Target, the phosphopantetheine-binding protein of Sphingobacterium sp. ML3W: MPDPDEGLLGTGTEYVGARNAVESLLVLIWEEVLGRSGIGIHDNFFDLGGNSLKAMELSLLVRKKIDAKIDLRKLFLHADIESLAAEIDHALWFGKADNVKTDDENKTYISV

Starting antibody Fv, with heavy and light chains each numbered sequentially: VH: QVQLQQPGTELVKPGASVKLSCKASGYTGIYIKYHWVKQRPGQGLEWIGHINPYNGETNYNEKFKRMATLTVDKSSSTAYMQLSSLTSEDSAVYYCARPAPGLGKFMSYWGQGTSVTVSS VL: EIQMTQTTSSLSASLGDRVTISCRASQDVEKNLNWYQQKPDGTVKLLIYYAQLLASGVPSRFSGSGSGTDYSLTISNLEQEDIATYFCQQNDDYPYTFGGGTKLEIK

The predicted pose of the binder on its target:
């Protein structure tokens, strides 16, 4: 029997579905990594059962399936799909990660 | 709006080379790869390869590696494919295609294609 | 190299029909499977990515499904503008490869 008060006491996060193509793909990737459904774009990765191992798996899947790199350090600061999608879009459009940085540096591990 | 501009036709003699262009507009991102795809008349699509405009890294379908060379001019947002030692089997439409931002492995935008005819 | 097979090369259907186009990969492509529409004038556009997600501007009458080696594109409520050739394509491993295409005609 599910805990009827868990959503009222522990979250405060309203469900918002994916709003664009990147967010839609990220929802599916997160569902694969976390083994659950109904993930909203404001849900926190770590609140949904994420950990450092799963964050590394997420990074690898994003690289493989989207051909994009994510900054694992920023995942701890803004651990939701909306922020991750914005990071992906920003890196691809503006290149503010500096042209001298290599794609291989995205292998940095999170020690949470 | 994102557009990929390709010349409409190229007429080439056997044994010659041709350099096809794909000029992107509406893109400001520097990591979005250019893909190239071949289609012979009445045939299906064949992926030739792609090039990362940021670092020039290429990946080729081995079938095309000896005759196709991919390059990019960052300053003009233009990708090029040089096809060498052409034969009649190389007569085809050649498309360029690029992902949308954030969808790096999915060919969202396609040029209209360049029709290459190899004949004496 | 991953071979993509569309066993139906052409298909004829009526306006308003529901059709399903099948695609089989020679190995598990882990939903790295996309669908493209090529109009008779040669114009190509992405319809479905990651097996099931609609590309921007694609009508909801298009849907994709499948996993592993077996995938399908479903078009419900066929319209005149759906006359085209439909290609599946895998982007799981290099070289990326396309199916042979399924030409859809409306009678």
């Amino acid at each position: 029997m599910p805990d009827p008060d868990e959503g009222l006491l522990g979250t405060g996060t309203e469900y918002v579905g994916a709003r664009n193509a990147v967010e839609s793909l990220l929802v599916l990737i997160w569902e694969e990594v976390l083994g659950r459904s109904g993930i909203g774009i404001h849900d926190n990765f770590f609140d949904l059962g994420g950990n450092s191992l799963k964050a590394m798996e997420l990074s690898l899947l994003v690289r493989k399936k989207i051909d994009a790199k994510i900054d694992l350090r920023k995942l701890f600061l803004h651990a939701d799909i909306e922020s991750l999608a914005a990071e992906i879009d920003h890196a691809l459009w503006f290149g503010k990660a500096d042209n001298v940085k290599t794609d291989d540096e995205n292998k940095t591990y999170i020690s949470v | 709006q994102v557009q990929l501009q390709q010349p409409g036709t190229e007429l080439v003699k056997p044994g010659a080379s041709v350099k096809l262009s794909c000029k992107a507009s509406g893109y400001t991102g520097i990591y979005i790869k250019y893909h190239w795809v071949k289609q012979r008349p009445g045939q299906g699509l064949e992926w030739i390869g792609h090039i990362n405009p940021y670092n020039g890294e290429t990946n080729y379908n081995e079938k095309f590696k000896r005759m196709a060379t991919l390059t990019v001019d960052k300053s003009s947002s233009t990708a090029y494919m040089q096809l060498s030692s052409l034969t009649s089997e190389d007569s085809a439409v050649y498309y360029c295609a690029r992902p949308a931002p954030g969808l790096g492995k999915f060919m969202s935008y396609w040029g209209q294609g360049t029709s290459v005819t190899v004949s004496s | 190299e991953i071979q993509m097979t569309q066993t139906t090369s052409s298909l004829s259907a009526s306006l308003g029909d529901r059709v399903t186009i099948s695609c089989r990969a020679s190995q598990d492509v882990e939903k790295n499977l996309n669908w493209y529409q090529q109009k008779p004038d040669g114009t190509v556009k992405l319809l479905i990515y990651y097996a099931q997600l609609l590309a921007s501007g694609v009508p909801s009458r298009f849907s994709g499904s499948g996993s592993g080696t077996d995938y399908s594109l479903t078009i419900s409520n066929l319209e005149q503008e759906d006359i085209a050739t439909y290609f599946c394509q895998q982007n799981d491993d290099y070289p990326y490869t396309f199916g042979g295409g399924t030409k859809l005609e409306i009678k």

All structures and binding changes here were computed, not measured.

## Trial 1: heavy 102

Heavy p.Gly102Ala changed a CDR-H3 glycine that grazed target Val22, Ile66, Ile88 and Leu92. The variant's predicted hold was weaker than that of the incumbent, the starting design. No reliable pose emerged. The loop may have needed glycine's flexibility or lacked room for a methyl group.

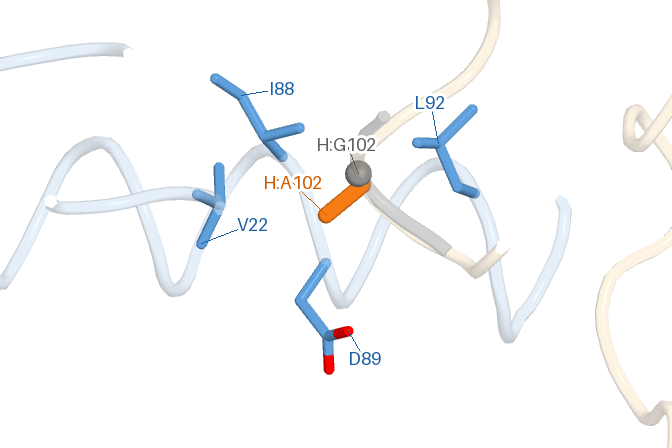
Heavy p.Gly102Ala (old side chain gray, new orange) near target Val22, Ile88 and Leu92 (blue). These views use one predicted model apiece and draw its polar contacts as dashes; some don't hold up in repeat predictions, and the text doesn't count them.

## Trial 2: heavy 30 and 101, light 32

Heavy p.Ile30Tyr and p.Pro101Val replaced residues resting on target Gly95 and Trp93, respectively. Light p.Asn32Lys replaced one brushing target Lys64 and Lys65. This variant was predicted to bind far less strongly than the incumbent. Its pose was uncertain, though a lysine beside two target lysines could have been repelled.

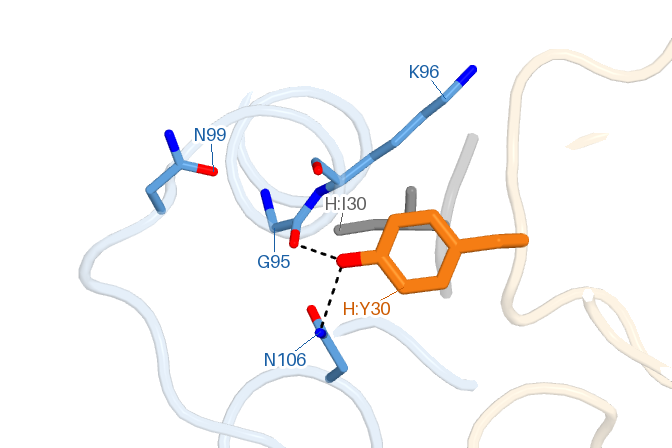
Heavy p.Ile30Tyr with target Gly95, Lys96 and Asn99.

## Trial 3: heavy 27 and 54, light 49

Heavy p.Tyr27Asp, heavy p.Tyr54Asp and light p.Tyr49Arg each exchanged a ring for a charge. Heavy Tyr27 had skimmed target Trp93, and heavy Tyr54 had no steady partner. Light Tyr49 had packed against target Ala21 and Leu25, hydrogen-bonding to the Ala21 backbone. The result was probably a worse binder, by prediction. It could not be placed reliably, and arginine perhaps suited that nonpolar patch poorly.

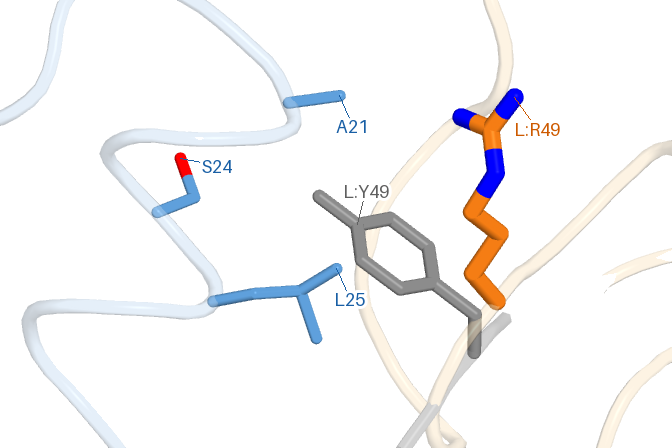
Light p.Tyr49Arg with target Ala21, Ser24 and Leu25.

## Trial 4: heavy 55

Heavy p.Asn55Asp altered a CDR-H2 residue without lasting target contact. In predicted binding it roughly matched the incumbent, which was retained. The aspartate only grazed target Lys101, while heavy Tyr31 gained packing on target Gly95. Such a peripheral charge apparently added little.

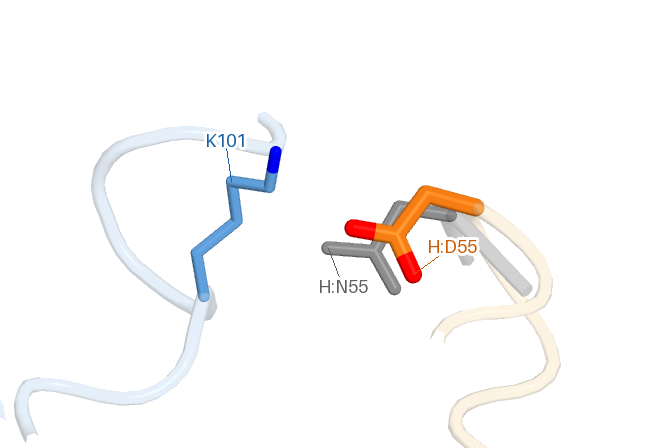
Heavy p.Asn55Asp near target Lys101, with the old binder overlaid on the new pose.

## Trial 5: heavy 27 and 102, light 50

Heavy p.Tyr27Leu and p.Gly102Ser changed the residues that lightly touched target Trp93 and the patch around target Val22. Light p.Tyr50Trp replaced a ring that lay against target Leu25, Leu28 and Lys65 and hydrogen-bonded to target Glu32. The modelled hold was weaker, with no dependable pose. Crowding at heavy 102 or light 50 was possible, but neither was isolated.

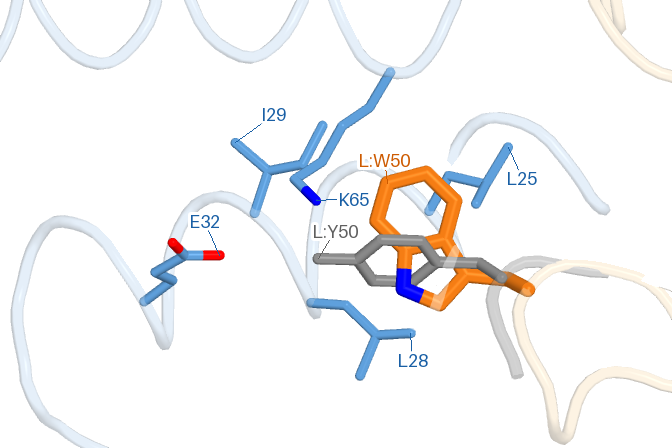
Light p.Tyr50Trp with target Leu25, Leu28, Glu32 and Lys65.

## Trial 6: heavy 55, light 53 and 92

Heavy p.Asn55Pro came with light p.Leu53Phe and p.Asp92Glu. Heavy Asn55 had no steady contact, light Leu53 sat against target Ser24, Leu25 and Leu28, and light Asp92 formed a salt bridge with target Lys64. The variant was expected to bind less strongly than the incumbent. Without a trustworthy pose, contacts could not explain why.

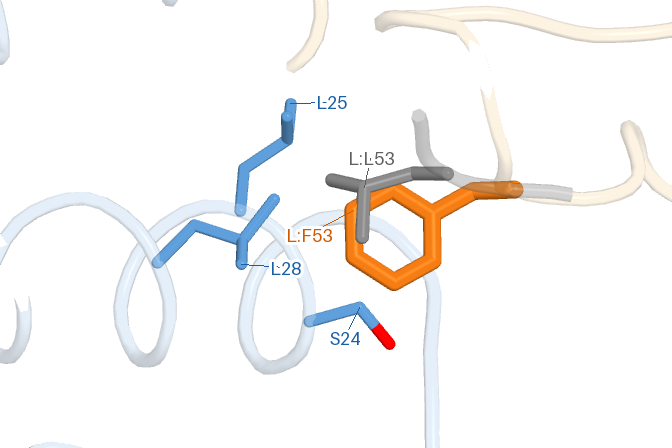
Light p.Leu53Phe with target Ser24, Leu25 and Leu28.

## Trial 7: heavy 54 and 106, light 53

Heavy p.Tyr54Trp enlarged a residue with no regular partner, and heavy p.Phe106Leu removed a ring from target Leu25 and Lys65. Light p.Leu53Arg replaced the leucine on target Ser24, Leu25 and Leu28. The prediction pointed to a much worse binder. No pose was convincing, but losing a ring and adding charge beside the target leucines could both have hurt.

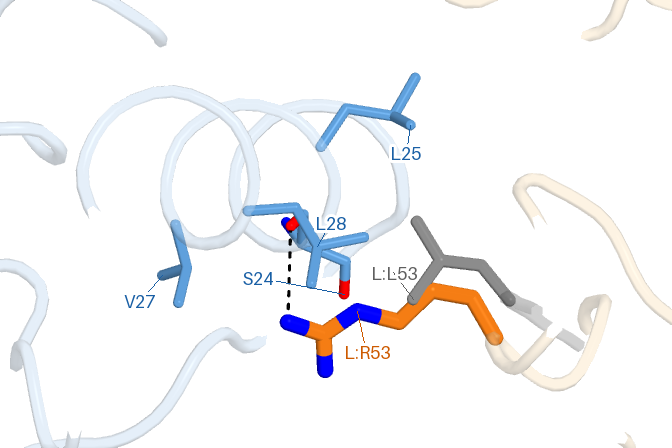
Light p.Leu53Arg with target Ser24, Leu25 and Leu28.

## Trial 8: light 32

Light p.Asn32Ser shortened the CDR-L1 residue brushing target Lys64 and Lys65. It far outperformed the incumbent in predicted binding and took its place. The pose shifted, and the serine hydrogen-bonded to target Lys65. Light Glu30 and Asp92 gained salt bridges to that lysine, and light Tyr50 packed against target Glu32. The smaller side chain plausibly let the light chain settle around the lysine.

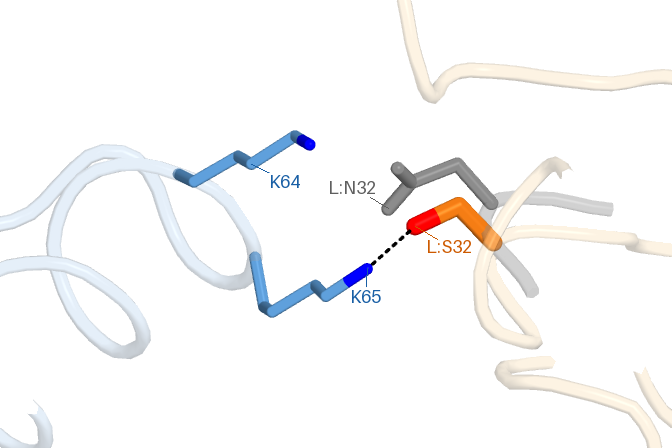
Light p.Asn32Ser with target Lys64 and Lys65.

## Trial 9: heavy 29, 56 and 105

Heavy p.Gly29Ser, p.Gly56Val and p.Lys105Leu came together. Gly29 had grazed target Trp93 and Phe94, and Gly56 had no steady contact. Lys105 had lain along target Lys65, Ile66 and Asp67, hydrogen-bonding to the target Lys64 backbone. The computed hold was weaker than the incumbent's. Ser29 brushed only Trp93, Val56 found no partner, and Leu105 lost the hydrogen bond and the Ile66 contact. Branched leucine may have followed this stretch poorly.

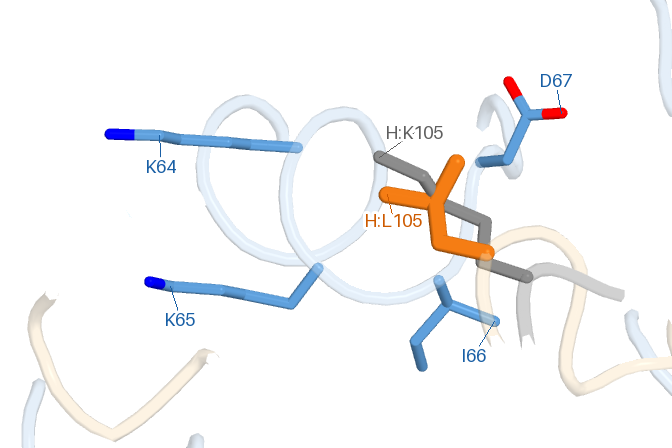
Heavy p.Lys105Leu with target Lys64, Lys65, Ile66 and Asp67.

## Trial 10: heavy 105 and 106, light 52

Heavy p.Lys105Met changed that same lysine, alongside heavy p.Phe106Tyr and light p.Gln52Lys, whose original residues rested on target Leu25 and Leu28, respectively. This variant was predicted to bind more strongly and became the incumbent, carrying all three mutations forward.

Heavy Met105 gave up the hydrogen bond but kept packing on target Lys65, Ile66 and Asp67. Heavy Tyr106 retained target Leu25, packed on Lys65 and hydrogen-bonded to its backbone. Light Lys52 stayed on target Leu28, while light Glu30 lost both its salt bridges to the target lysines. The unbranched methionine and new hydroxyl may have helped, though neither was tested alone.

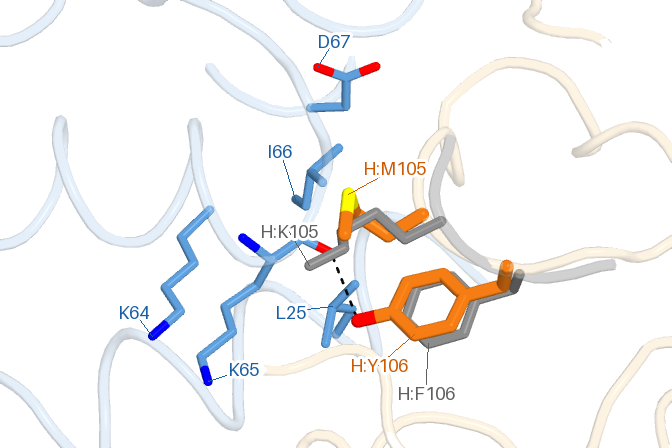
Heavy p.Lys105Met and p.Phe106Tyr with target Leu25, Lys65, Ile66 and Asp67.

## Trial 11: heavy 31 and 106, light 49

Heavy p.Tyr31Leu, heavy p.Tyr106Phe and light p.Tyr49Trp replaced three tyrosines. These had hydrogen-bonded to the target backbone at Gly95, Lys65 and Ala21, respectively, and heavy Tyr31 had also packed on target Gly95 and Asn99. The model indicated a far worse binder.

All three bonds disappeared. Heavy Leu31 lost steady contact and heavy Phe106 only grazed the target, although light Trp49 still packed on target Ala21 and Leu25. Heavy Gly104 also lost its backbone hydrogen bond to target Ile66. Together, the tyrosines had probably anchored the interface.

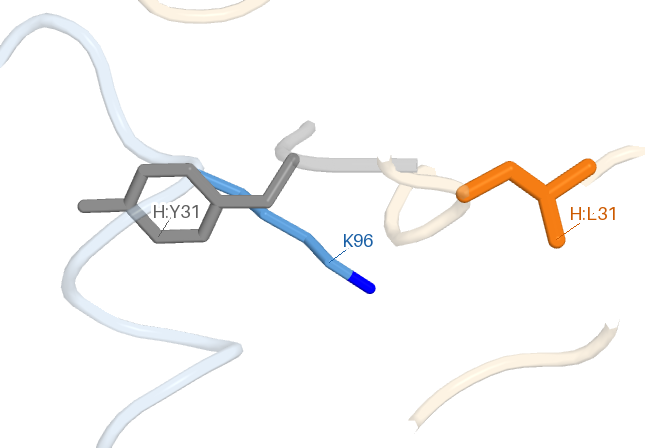
Heavy p.Tyr31Leu near target Lys96, with the old binder overlaid on the new pose.

## Trial 12: light 50

Light p.Tyr50Gln removed the CDR-L2 ring spanning target Leu25, Leu28, Glu32 and Lys65, with its hydrogen bond to Glu32. It fell far short of the incumbent in predicted binding. Glutamine packed only on Leu25 and hydrogen-bonded to Lys65. Light Tyr49 let go of target Ala21, and light Glu30 approached the like-charged target Glu32. One new bond apparently could not replace the ring's broad coverage.

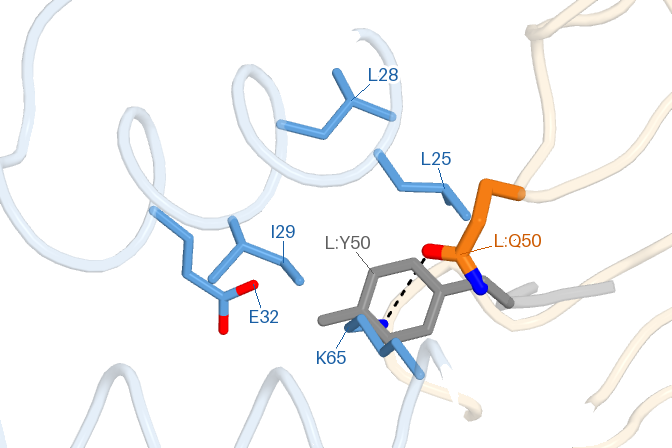
Light p.Tyr50Gln with target Leu25, Leu28, Glu32 and Lys65.

## Trial 13: light 50

Light p.Tyr50Asn put a shorter amide in place of the same ring. The predicted hold was much weaker. Asparagine made the same contacts as glutamine, but the pose shifted and light Tyr49 stopped packing on target Ala21 and Leu25. This suggested that the ring also steadied its neighbor.

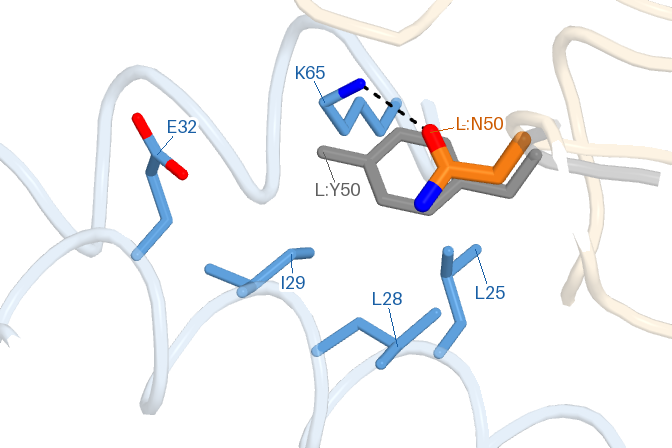
Light p.Tyr50Asn with target Leu25, Leu28, Glu32 and Lys65.

## Trial 14: heavy 29 and 105, light 50

Heavy p.Gly29Thr replaced a glycine skimming target Leu92 and Trp93, and heavy p.Met105Arg replaced the methionine along target Lys65 to Asp67. Light p.Tyr50Glu again exchanged the ring. The variant was computed to bind far less strongly than the incumbent.

Heavy Thr29 grazed only Leu92. Heavy Arg105 and light Glu50 formed salt bridges with target Asp67 and Lys65, respectively. However, heavy Arg105 and Gly104 lost their contacts with target Ile66, and light Glu50 missed target Leu28 and Glu32. The charge pairs seemingly did not repay these losses.

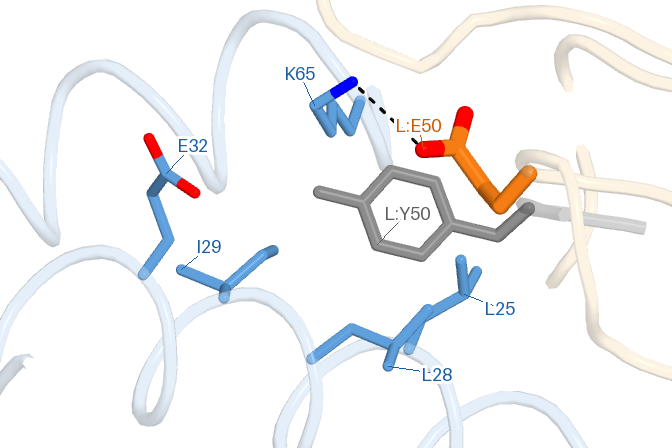
Light p.Tyr50Glu with target Leu25, Leu28, Glu32 and Lys65.

## Trial 15: light 50

Light p.Tyr50Arg placed a positive charge where tyrosine had bonded to target Glu32. By prediction, this was a much worse binder, and its pose remained unresolved. Arginine may have fitted poorly among the target leucines and Lys65.

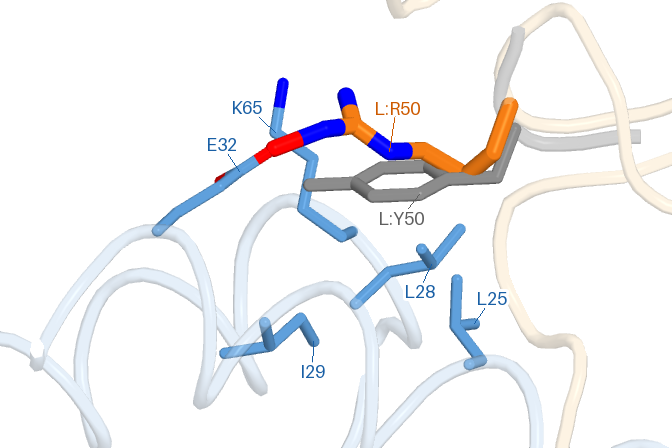
Light p.Tyr50Arg with target Leu25, Leu28, Glu32 and Lys65.

## What the predictions favored

The best design came from trial 10 and combined heavy p.Lys105Met and p.Phe106Tyr with light p.Asn32Ser and p.Gln52Lys. It had a confidently modelled interface and far better predicted binding than the start.

Final sequence: VH: QVQLQQPGTELVKPGASVKLSCKASGYTGIYIKYHWVKQRPGQGLEWIGHINPYNGETNYNEKFKRMATLTVDKSSSTAYMQLSSLTSEDSAVYYCARPAPGLGMYMSYWGQGTSVTVSS VL: EIQMTQTTSSLSASLGDRVTISCRASQDVEKSLNWYQQKPDGTVKLLIYYAKLLASGVPSRFSGSGSGTDYSLTISNLEQEDIATYFCQQNDDYPYTFGGGTKLEIK

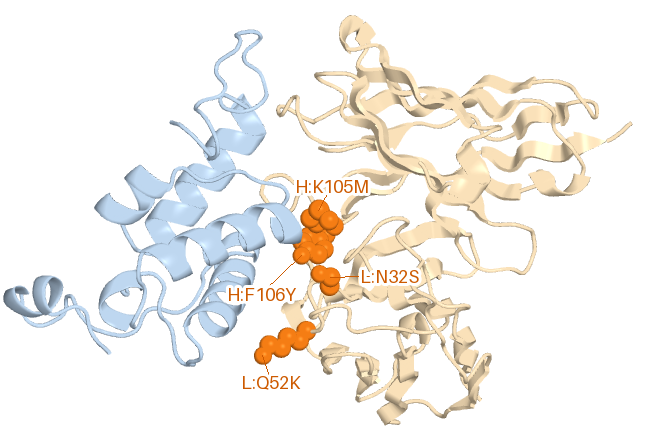
The final complex, with target pale blue, binder pale orange and changed side chains as orange spheres.

Along the target helix bearing Ala21, Leu25, Leu28 and Glu32, the predictions favored tyrosines at light 49 and 50 and leucines at light 53 and heavy 103. Tyrosine at light 50 offered both a broad face and a hydroxyl, and every variant replacing it fared worse.

Around target Lys64 to Asp67, they favored a small serine at light 32, the only gain traced to a single mutation. Less certainly, they favored unbranched methionine at heavy 105 and tyrosine at heavy 106. Heavy Gly104 paired with the target backbone, while salt bridges joined heavy Lys33 to target Asp67, light Asp92 to target Lys64, and light Lys31 to target Glu32. Heavy Thr28, Tyr31 and Pro101 covered target Trp93, Gly95 and Asn99.

The predictions argued against enlarging heavy Gly102, placing charges on the target's leucine patch, and trading tyrosine packing for isolated polar contacts.